Target sequence, VacJ from Marinilabiliales (possibly a single domain of the protein): MLNTINRDALIIIPKQPLLDWVNYIYPEAPVTMESLGKHDHGNVYLIPETDHPDDALNYLRKNMELYFETELFDWCTDDKLWPKPLTWELFERWFDYSIQSVVVDMAKGPIMKDEY

Starting binder, an antibody Fv with heavy and light variable domains: VH: EVQLVESGGGLVQPGGSLRLSCAASGFTLKNYHIHWVRQAPGKGLEWVAYILSRTGVTSYADSVKGRFTISADTSKNTAYLQMNSLRAEDTAVYYCARNLITPYGGRGPYHAFDFAYWGQGTLVTVSS VL: DIQMTQSPSSLSASVGDRVTITCRASQSISNSLAWYQQKPGKAPKLLIYSASTLQSGVPSRFSGSRSGTDFTLTISSLQPEDFATYYCQQAYKTPTTFGQGTKVEIK

Predicted structure:
Amino acid sequence: MLNTINRDALIIIPKQPLLDWVNYIYPEAPVTMESLGKHDHGNVYLIPETDHPDDALNYLRKNMELYFETELFDWCTDDKLWPKPLTWELFERWFDYSIQSVVVDMAKGPIMKDEY
Amino acid sequence: EVQLVESGGGLVQPGGSLRLSCAASGFTLKNYHIHWVRQAPGKGLEWVAYILSRTGVTSYADSVKGRFTISADTSKNTAYLQMNSLRAEDTAVYYCARNLITPYGGRGPYHAFDFAYWGQGTLVTVSS
Amino acid sequence: DIQMTQSPSSLSASVGDRVTITCRASQSISNSLAWYQQKPGKAPKLLIYSASTLQSGVPSRFSGSRSGTDFTLTISSLQPEDFATYYCQQAYKTPTTFGQGTKVEIK
């Protein structure tokens, strides 16, 4: 049973510069690309569906600061330790990303949203 | 074992100064957020300041900004709170606290503002 | 600044009772909510971080939950050692702020 949803999937994956920053914050237990795990080393964000790939990228660029901050908060909650300013150039150096326009819900039952 | 021991509290007149110490053992102080949190007699908890000495980053509550200075001597594994221009409303038990680190391999291992370890506190009384 | 409104300010309960304490943030703090226990003359002790995660060594009768900006600490069966004051704290950003506290007393 194939059910598409009216969302695109934004996938954001740490690159070495983000890990270098994490290890600068807490050097006693270094994180490596290997230690992130083979299958679960990036976040997936459901974003509003767009009609064109250029629109999806423009959405990310316009909202980049929100996603950058979400990623940084995941690793260190003290925003005085975050890189500044949060620019698109910095984002591209610190993360790989992809935006997928076909998202198929293969599970039975509704999507549940926890308030986090 | 992780321990934090505060010292330097006492009685001081308004406008006076005190320096509090937070001696750390069982961990390398400079790699962690060290916070000062105070509690006025019979009242709740109020965050005062933090330092992450390896980076030099500090932050202060508005109520103490300009009057208090947090610092550390990493060779002594000790943090300090220099309190100047003291007021009656600064009367409190002052705790130092260290942030929380969660197990490696999960996302979000460094919780800057979750206070996993606390000292016993030192009383500062500001009275004429 | 983010205000944390905690209720009730005090409650009386018996050993074995289920106790619920609530805390409301004045704005979104995501899951960045901690709960502390404090006994007279002692420092606070971290019970729960990230709204629902038990700190190491904390008994499983303690639990936390979130609904939007409302957070709940539950003690499923109150024990004699649980009579204390409880504080919530937003651990989201500086200045990190605490609720006013809830004193849990023996009935």
């Amino acid at each position: 049973m194939l059910n598409t949803i009216n969302r695109d999937a934004l996938i954001i994956i740490p690159k070495q510069p983000l890990l270098d920053w994490v290890n600068y914050i807490y050097p006693e237990a270094p994180v490596t690309m290997e230690s992130l795990g083979k299958h679960d080393h990036g976040n997936v964000y459901l974003i509003p569906e767009t009609d064109h790939p250029d629109d999806a990228l423009n959405y990310l660029r316009k909202n980049m600061e929100l996603y950058f901050e979400t990623e940084l908060f995941d690793w260190c909650t003290d925003d005085k330790l975050w890189p500044k300013p949060l620019t698109w150039e910095l984002f591209e150096r610190w993360f790989d990303y992809s935006i997928q326009s076909v998202v198929v819900d293969m599970a039975k039952g509704p999507i549940m949203k926890d308030e986090y | 074992e992780v321990q934090l021991v505060e010292s330097g509290g006492g009685l001081v007149q308004p406008g006076g100064s005190l320096r509090l110490s937070c001696a750390a053992s069982g961990f390398t102080l400079k790699n962690y957020h060290i916070h000062w949190v105070r509690q006025a007699p019979g009242k709740g908890l109020e965050w005062v300041a933090y330092i992450l000495s390896r980076t030099g980053v500090t932050s202060y509550a508005d109520s103490v900004k300009g009057r208090f200075t947090i610092s550390a001597d990493t060779s002594k594994n000790t943090a300090y709170l220099q309190m100047n221009s003291l007021r009656a409303e600064d009367t409190a038990v002052y705790y130092c606290a260290r942030n929380l680190i969660t197990p490696y391999g999960g996302r979000g291992p460094y919780h800057a503002f979750d206070f996993a370890y606390w000292g016993q506190g030192t009383l500062v009384t500001v009275s004429s | 600044d983010i205000q944390m409104t905690q209720s009730p300010s005090s409650l009386s309960a018996s050993v074995g009772d289920r106790v619920t304490i609530t805390c409301r943030a004045s704005q979104s703090i995501s899951n960045s909510l901690a709960w502390y226990q404090q006994k007279p003359g002692k420092a606070p002790k971290l019970l729960i971080y990230s709204a629902s995660t038990l700190q190491s060594g904390v008994p499983s009768r303690f639990s936390g939950s979130r609904s939007g900006t409302d957070f709940t600490l539950t003690i499923s069966s109150l024990q004699p050692e649980d009579f204390a004051t409880y504080y919530c704290q937003q651990a989201y950003k500086t200045p990190t702020t605490f609720g006013q506290g809830t004193k849990v007393e023996i009935k």

The site on the target comprised a stretch from Tyr24 to Val31, a patch from Asp40 to Asn43, a segment from Phe73 to Leu81, and the terminal Glu115 and Tyr116. It mixed aromatic and aliphatic side chains with many acidic ones. The heavy chain initially covered most of it, while the light chain reached Phe73, Glu115 and Tyr116. Residues are numbered sequentially along each chain.

All structures and binding outcomes here were predicted by computation, and none was measured. Each variant was compared with the parent sequence, meaning the best design up to that point.

## Heavy His33 and Tyr104

For heavy His33 to Ser with heavy Tyr104 to Thr, predicted binding was lower. His33, in CDR-H1, had packed against the target's Asp78 and hydrogen-bonded to it. Tyr104, in CDR-H3, had rested on the target's Ala29 and bonded to the backbone of Pro30. The shorter replacements may have been unable to reach these partners, but the variant had no reliable modelled pose, and the two effects could not be separated. The parent sequence was kept.

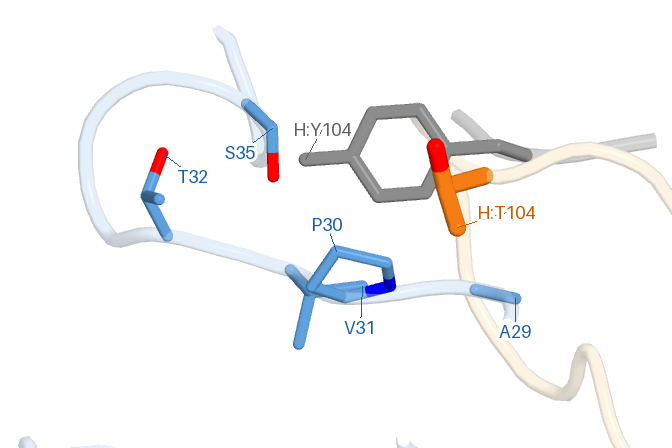
Heavy Tyr104 to Thr near target Ala29, Pro30 and Val31, with the old side chain gray, the new one orange and target residues blue. In every panel, a dashed line is a polar contact in that particular model; the text goes by what most predictions agree on, which may be fewer bonds.

## Heavy Tyr50 and Tyr104

The variant combining heavy Tyr50 to Met and heavy Tyr104 to Val behaved, in prediction, much like the parent sequence. Tyr50, in CDR-H2, had packed on and hydrogen-bonded to the target's Asp78, whereas methionine only grazed Asp78 and Lys80. Val104 made no persistent contact, and the backbone of heavy Thr58 lost its bond to the target's Lys80. Since these losses cost so little, neither tyrosine appeared essential. The edits were not carried forward.

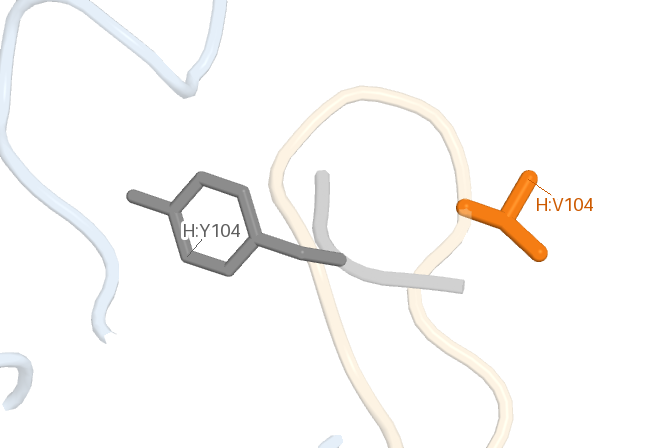
Heavy Tyr104 to Val, with the old binder laid onto the new pose and no target residue near enough to draw.

## Heavy Arg107 and Ala112

Heavy Arg107 to Glu with heavy Ala112 to Arg was predicted to be highly detrimental to binding. Arg107 had formed salt bridges with the target's Glu71 and Asp74 and a hydrogen bond with Asn43. Ala112 had lain against the target's Asp78, its backbone bonded to Thr77. No dependable pose emerged. Glutamate probably met repulsion from the acidic surface, and arginine may have crowded the space of a small alanine. Both edits were dropped.

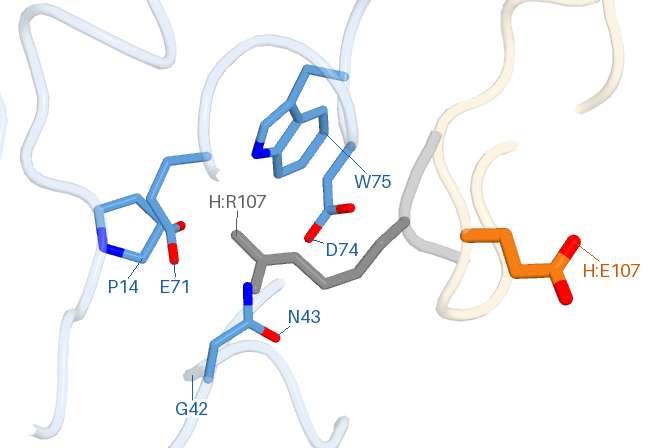
Heavy Arg107 to Glu, with target Asn43, Glu71, Asp74 and Trp75.

## Heavy Tyr104 and Gly108

With heavy Tyr104 to Arg and heavy Gly108 to Pro introduced, predicted affinity fell sharply. Tyr104 had contacted the target's Ala29 and Pro30, and Gly108 had shared a backbone hydrogen bond with its Asp74. Arginine brought a charge to a mostly nonpolar spot, while proline restricts the backbone and lacks an amide hydrogen. Either might have disturbed CDR-H3, but the complex could not be modelled with confidence and the cause remained open. The parent sequence stood.

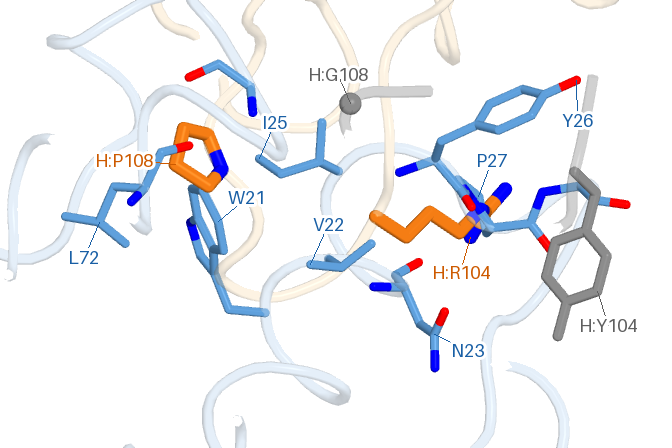
Heavy Tyr104 to Arg and Gly108 to Pro, laid onto the earlier pose near target Ile25, Tyr26, Pro27 and Cys76.

## Heavy Tyr32 and Tyr50

The predicted outlook for heavy Tyr32 to Ala with heavy Tyr50 to Gly was strongly negative. Tyr32 had packed on and hydrogen-bonded to both Tyr26 and Glu28 of the target, and Tyr50 had done the same with Asp78. The edits stripped rings and hydroxyl groups from two parts of the interface, and no convincing pose remained. The earlier tolerance of Met50 cast suspicion on the loss of Tyr32, although glycine removes far more than methionine does. Neither edit was kept.

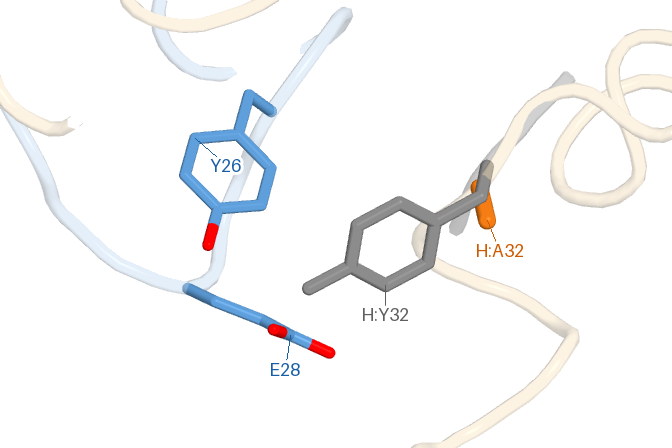
Heavy Tyr32 to Ala, laid onto the earlier pose beside target Tyr26 and Glu28.

## Heavy Leu52 and Tyr104

Heavy Leu52 to Ser with heavy Tyr104 to Leu amounted to a large predicted loss for binding. Leu52, in CDR-H2, had made a hydrophobic contact with the target's Leu81, which a small polar serine would be unlikely to preserve. The variant could not be placed reliably on the target. Because position 104 had already accepted valine, Ser52 was the likelier cause, though this was not isolated. The variant was set aside.

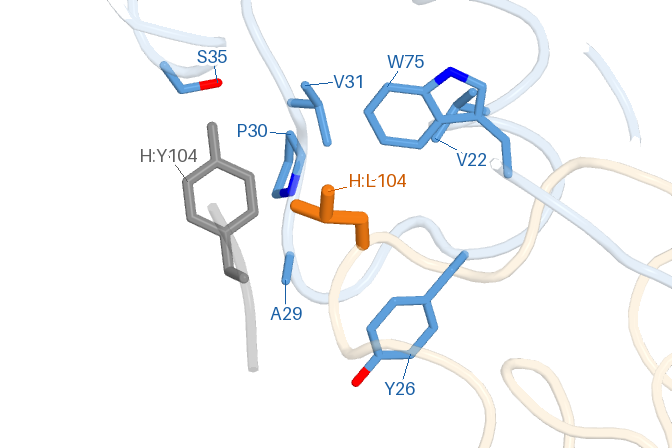
Heavy Tyr104 to Leu, laid onto the earlier pose near target Tyr26, Ala29, Pro30 and Val31.

## Heavy Leu52 to Ile

For heavy Leu52 to Ile alone, computed binding was much lower. Leucine had packed on the target's Leu81, and its isomer yielded no trustworthy pose. Isoleucine is similar in size and hydrophobicity but branches nearer the backbone, which suggested that this position depended on side-chain shape. Leucine was retained.

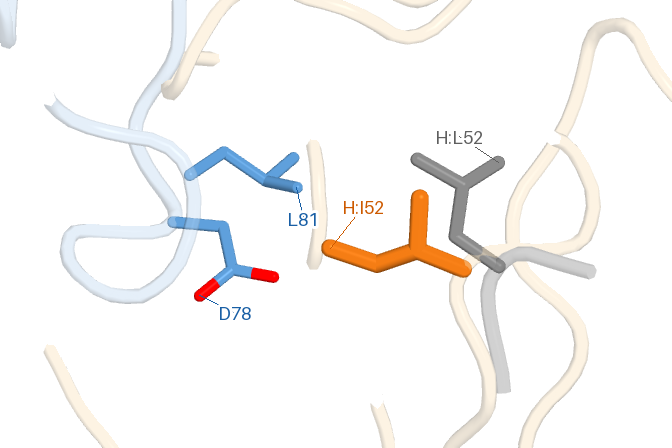
Heavy Leu52 to Ile, laid onto the earlier pose beside target Asp78 and Leu81.

## Heavy His33 to Trp

The heavy His33 to Trp variant was predicted to be a severely compromised binder. Histidine had both packed on the target's Asp78 and hydrogen-bonded to it, whereas tryptophan left the pose uncertain. Tryptophan can also donate a hydrogen bond, but its larger ring probably could not do so in the same space. Together with the serine variant, this pointed to a need for histidine's size and geometry. The edit was discarded.

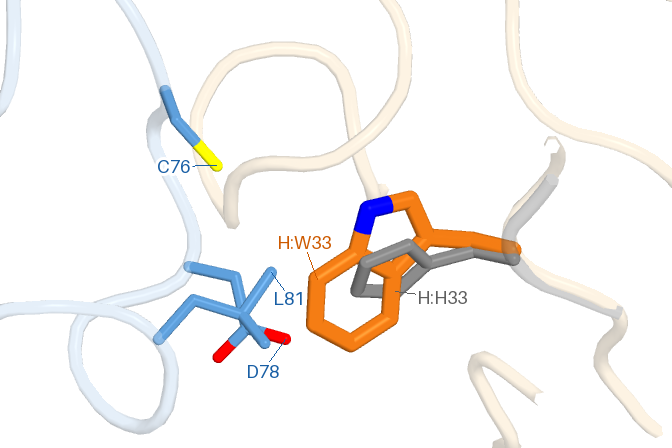
Heavy His33 to Trp, laid onto the earlier pose near target Cys76, Asp78 and Leu81.

## Heavy Leu52 to Gln

Heavy Leu52 to Gln was expected to be very harmful to binding relative to the parent sequence. It put a polar amide where leucine had met the target's Leu81, and no well-defined complex was obtained. Glutamine presumably matched neither the shape nor the nonpolar character of that contact. The parent sequence was unchanged.

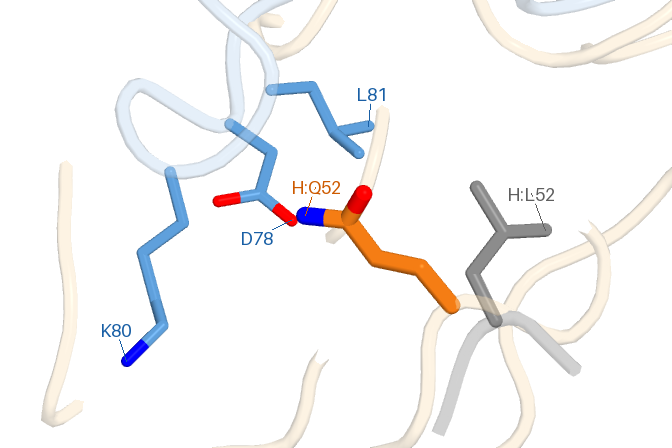
Heavy Leu52 to Gln, laid onto the earlier pose beside target Asp78, Lys80 and Leu81.

## Heavy Leu52 and Tyr110

With heavy Leu52 to Met and heavy Tyr110 to Met, modelled affinity dropped steeply. Leu52 had rested on the target's Leu81, and Tyr110, in CDR-H3, on its Ile25, Tyr26 and Cys76. Flexible methionines kept both positions nonpolar but gave no reliable pose. Given the sensitivity of position 52, the result said little about position 110. Neither edit was adopted.

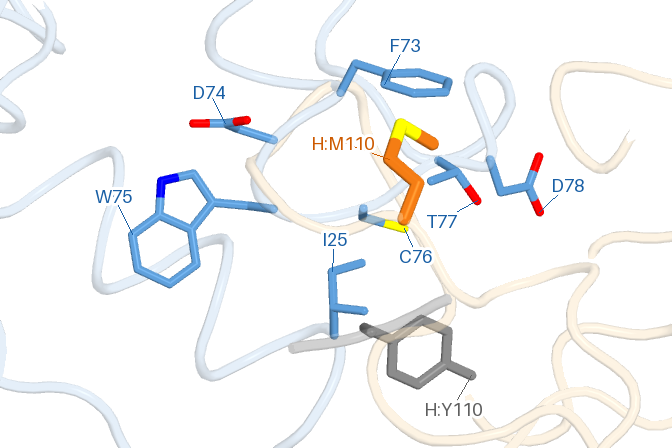
Heavy Tyr110 to Met, laid onto the earlier pose near target Ile25, Trp75, Cys76 and Thr77.

## Heavy Thr55 to Ala

The computed outlook for heavy Thr55 to Ala was positive. Threonine, in CDR-H2, had packed on the target's Tyr24 and Leu81, while alanine touched only Tyr24. The backbone of neighbouring heavy Arg54 gained a hydrogen bond to that tyrosine, and heavy Arg107 lost its salt bridge with the target's Asp74. The smaller side chain may have let the loop settle against Tyr24, though the contacts did not fully explain the gain. This variant became the parent sequence.

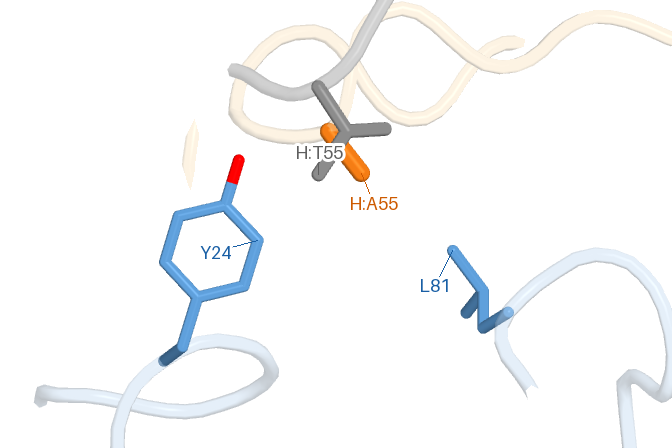
Heavy Thr55 to Ala, with target Tyr24 and Leu81.

## Heavy Arg107 and Gly108

Heavy Arg107 to Leu with heavy Gly108 to Trp came out as a major loss in predicted binding. In the new parent sequence, Arg107 had formed a salt bridge with the target's Asp40, bonded to Asn43 and packed on Trp75. Gly108 had only brushed the target's Asp74 and Trp75. The variant lacked a credible pose. Leucine could not replace the polar interactions, and tryptophan may have been too bulky for the loop. Both edits were rejected.

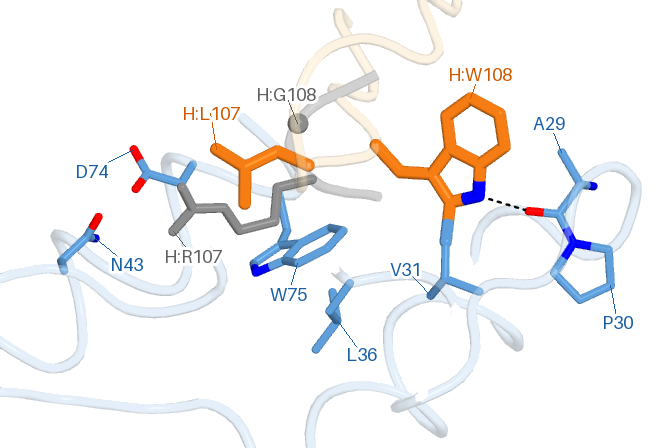
Heavy Arg107 to Leu and Gly108 to Trp, with target Val31, Asn43, Asp74 and Trp75.

## Heavy Gly108 and Tyr110

For heavy Gly108 to Pro with heavy Tyr110 to Ile, predicted binding was higher. Proline packed on the target's Trp75, which glycine had scarcely reached. Tyr110 had by then contacted only the target's Tyr26, whereas isoleucine packed on Ile25, Tyr26 and Cys76 and formed backbone-to-backbone hydrogen bonds with Trp75 and Thr77. Heavy Asn31 stopped packing on the target's Glu28.

A stiffer loop with a more compact hydrophobic side chain plausibly sat closer to the target, but neither edit could be credited alone. Pro108 had earlier fared badly alongside Arg104, so its effect depended on context or that loss arose from the arginine. Both edits entered the parent sequence.

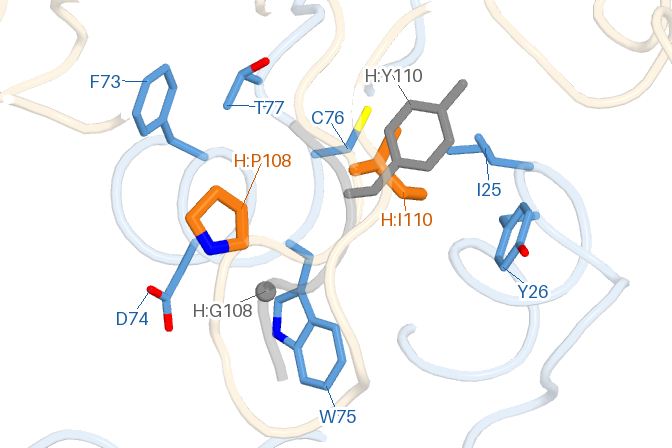
Heavy Tyr110 to Ile and Gly108 to Pro, with target Ile25, Tyr26, Trp75, Cys76 and Thr77.

## Heavy Gly105 and light Ser30

The variant carrying heavy Gly105 to Arg and light Ser30 to Tyr was modelled as an improved binder. Neither original residue had made lasting contact with the target. Arg105 packed on the target's Asp40, formed a salt bridge with it, and hydrogen-bonded to Asn43 and the backbones of Asp40 and Gly42. Light Tyr30, in CDR-L1, packed on the target's Tyr116, and heavy Asn31 again rested on Glu28. A long cationic side chain suited the acidic loop, and an aromatic ring suited the terminal tyrosine, although their separate contributions were unknown. Both were carried forward.

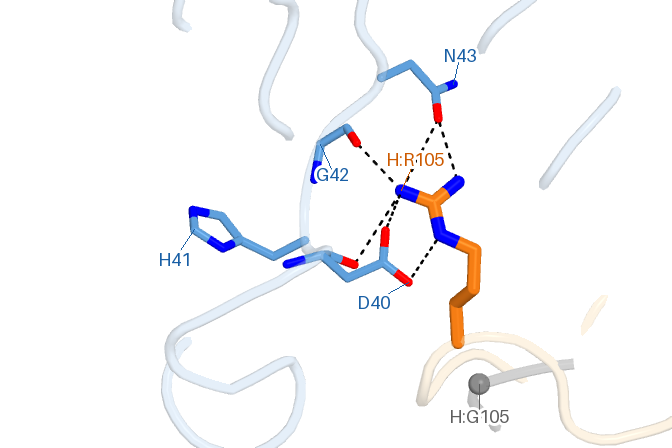
Heavy Gly105 to Arg, with target Asp40, His41, Gly42 and Asn43.

## Heavy Pro109 to Ile

Heavy Pro109 to Ile was predicted to benefit binding. Both residues only skimmed the target's Asp74 and Trp75, so direct contact did not explain the result. Nearby heavy Arg107 gained packing on the target's Val31 and a hydrogen bond to the backbone of Asp74, while light Asn31 ceased to pack on Tyr116. Replacing proline may have freed the loop to reposition Arg107. The edit was kept.

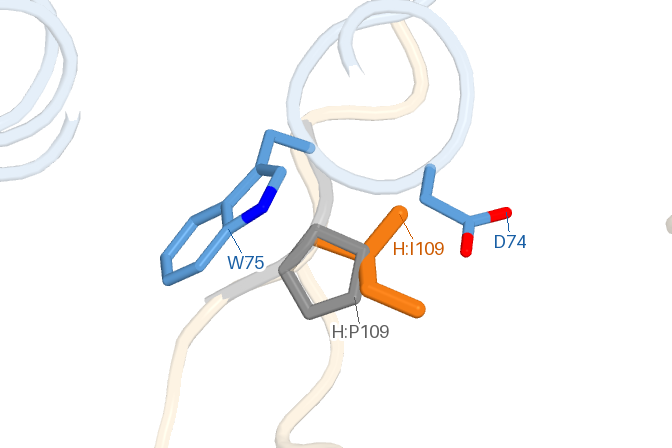
Heavy Pro109 to Ile, with target Asp74 and Trp75.

## The resulting design

This last variant was the best overall, with a confidently modelled interface and far better predicted binding than the starting design. It carried heavy Ala55, Arg105, Pro108, Ile109 and Ile110, together with light Tyr30.

Final sequence: VH: EVQLVESGGGLVQPGGSLRLSCAASGFTLKNYHIHWVRQAPGKGLEWVAYILSRAGVTSYADSVKGRFTISADTSKNTAYLQMNSLRAEDTAVYYCARNLITPYRGRPIIHAFDFAYWGQGTLVTVSS VL: DIQMTQSPSSLSASVGDRVTITCRASQSIYNSLAWYQQKPGKAPKLLIYSASTLQSGVPSRFSGSRSGTDFTLTISSLQPEDFATYYCQQAYKTPTTFGQGTKVEIK

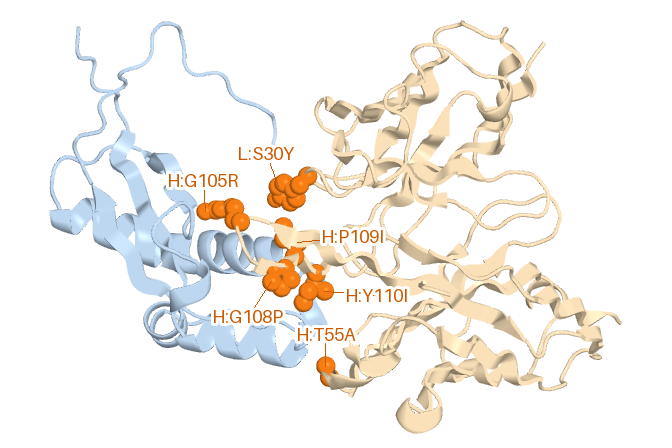
The whole final complex, with the target pale blue, the binder pale orange and the side chains that differ from the start as orange spheres.

The predictions favored a binder that kept heavy His33 against the target's Asp78 and heavy Leu52 against Leu81, and probably heavy Tyr32 against Tyr26 and Glu28. Beside the target's Tyr24, they preferred a small alanine at heavy 55. In CDR-H3, they favored arginine at 105 for the Asp40 to Asn43 patch, arginine at 107 near Asp74 and Trp75, and Pro108, Ile109 and Ile110, the last packing on Ile25, Tyr26 and Cys76 while pairing with the target's backbone. An aromatic residue at light 30 suited the target's Tyr116. Of these CDR-H3 and light-chain choices, only Ile109 was tested alone.

The predictions disfavored every replacement tried for heavy Leu52, even its isomer, and a bulky ring at heavy 33. They also disfavored paired edits that removed the positive charge at heavy 107, put large side chains at heavy 108 or 112, or stripped heavy Tyr32 and Tyr50 together.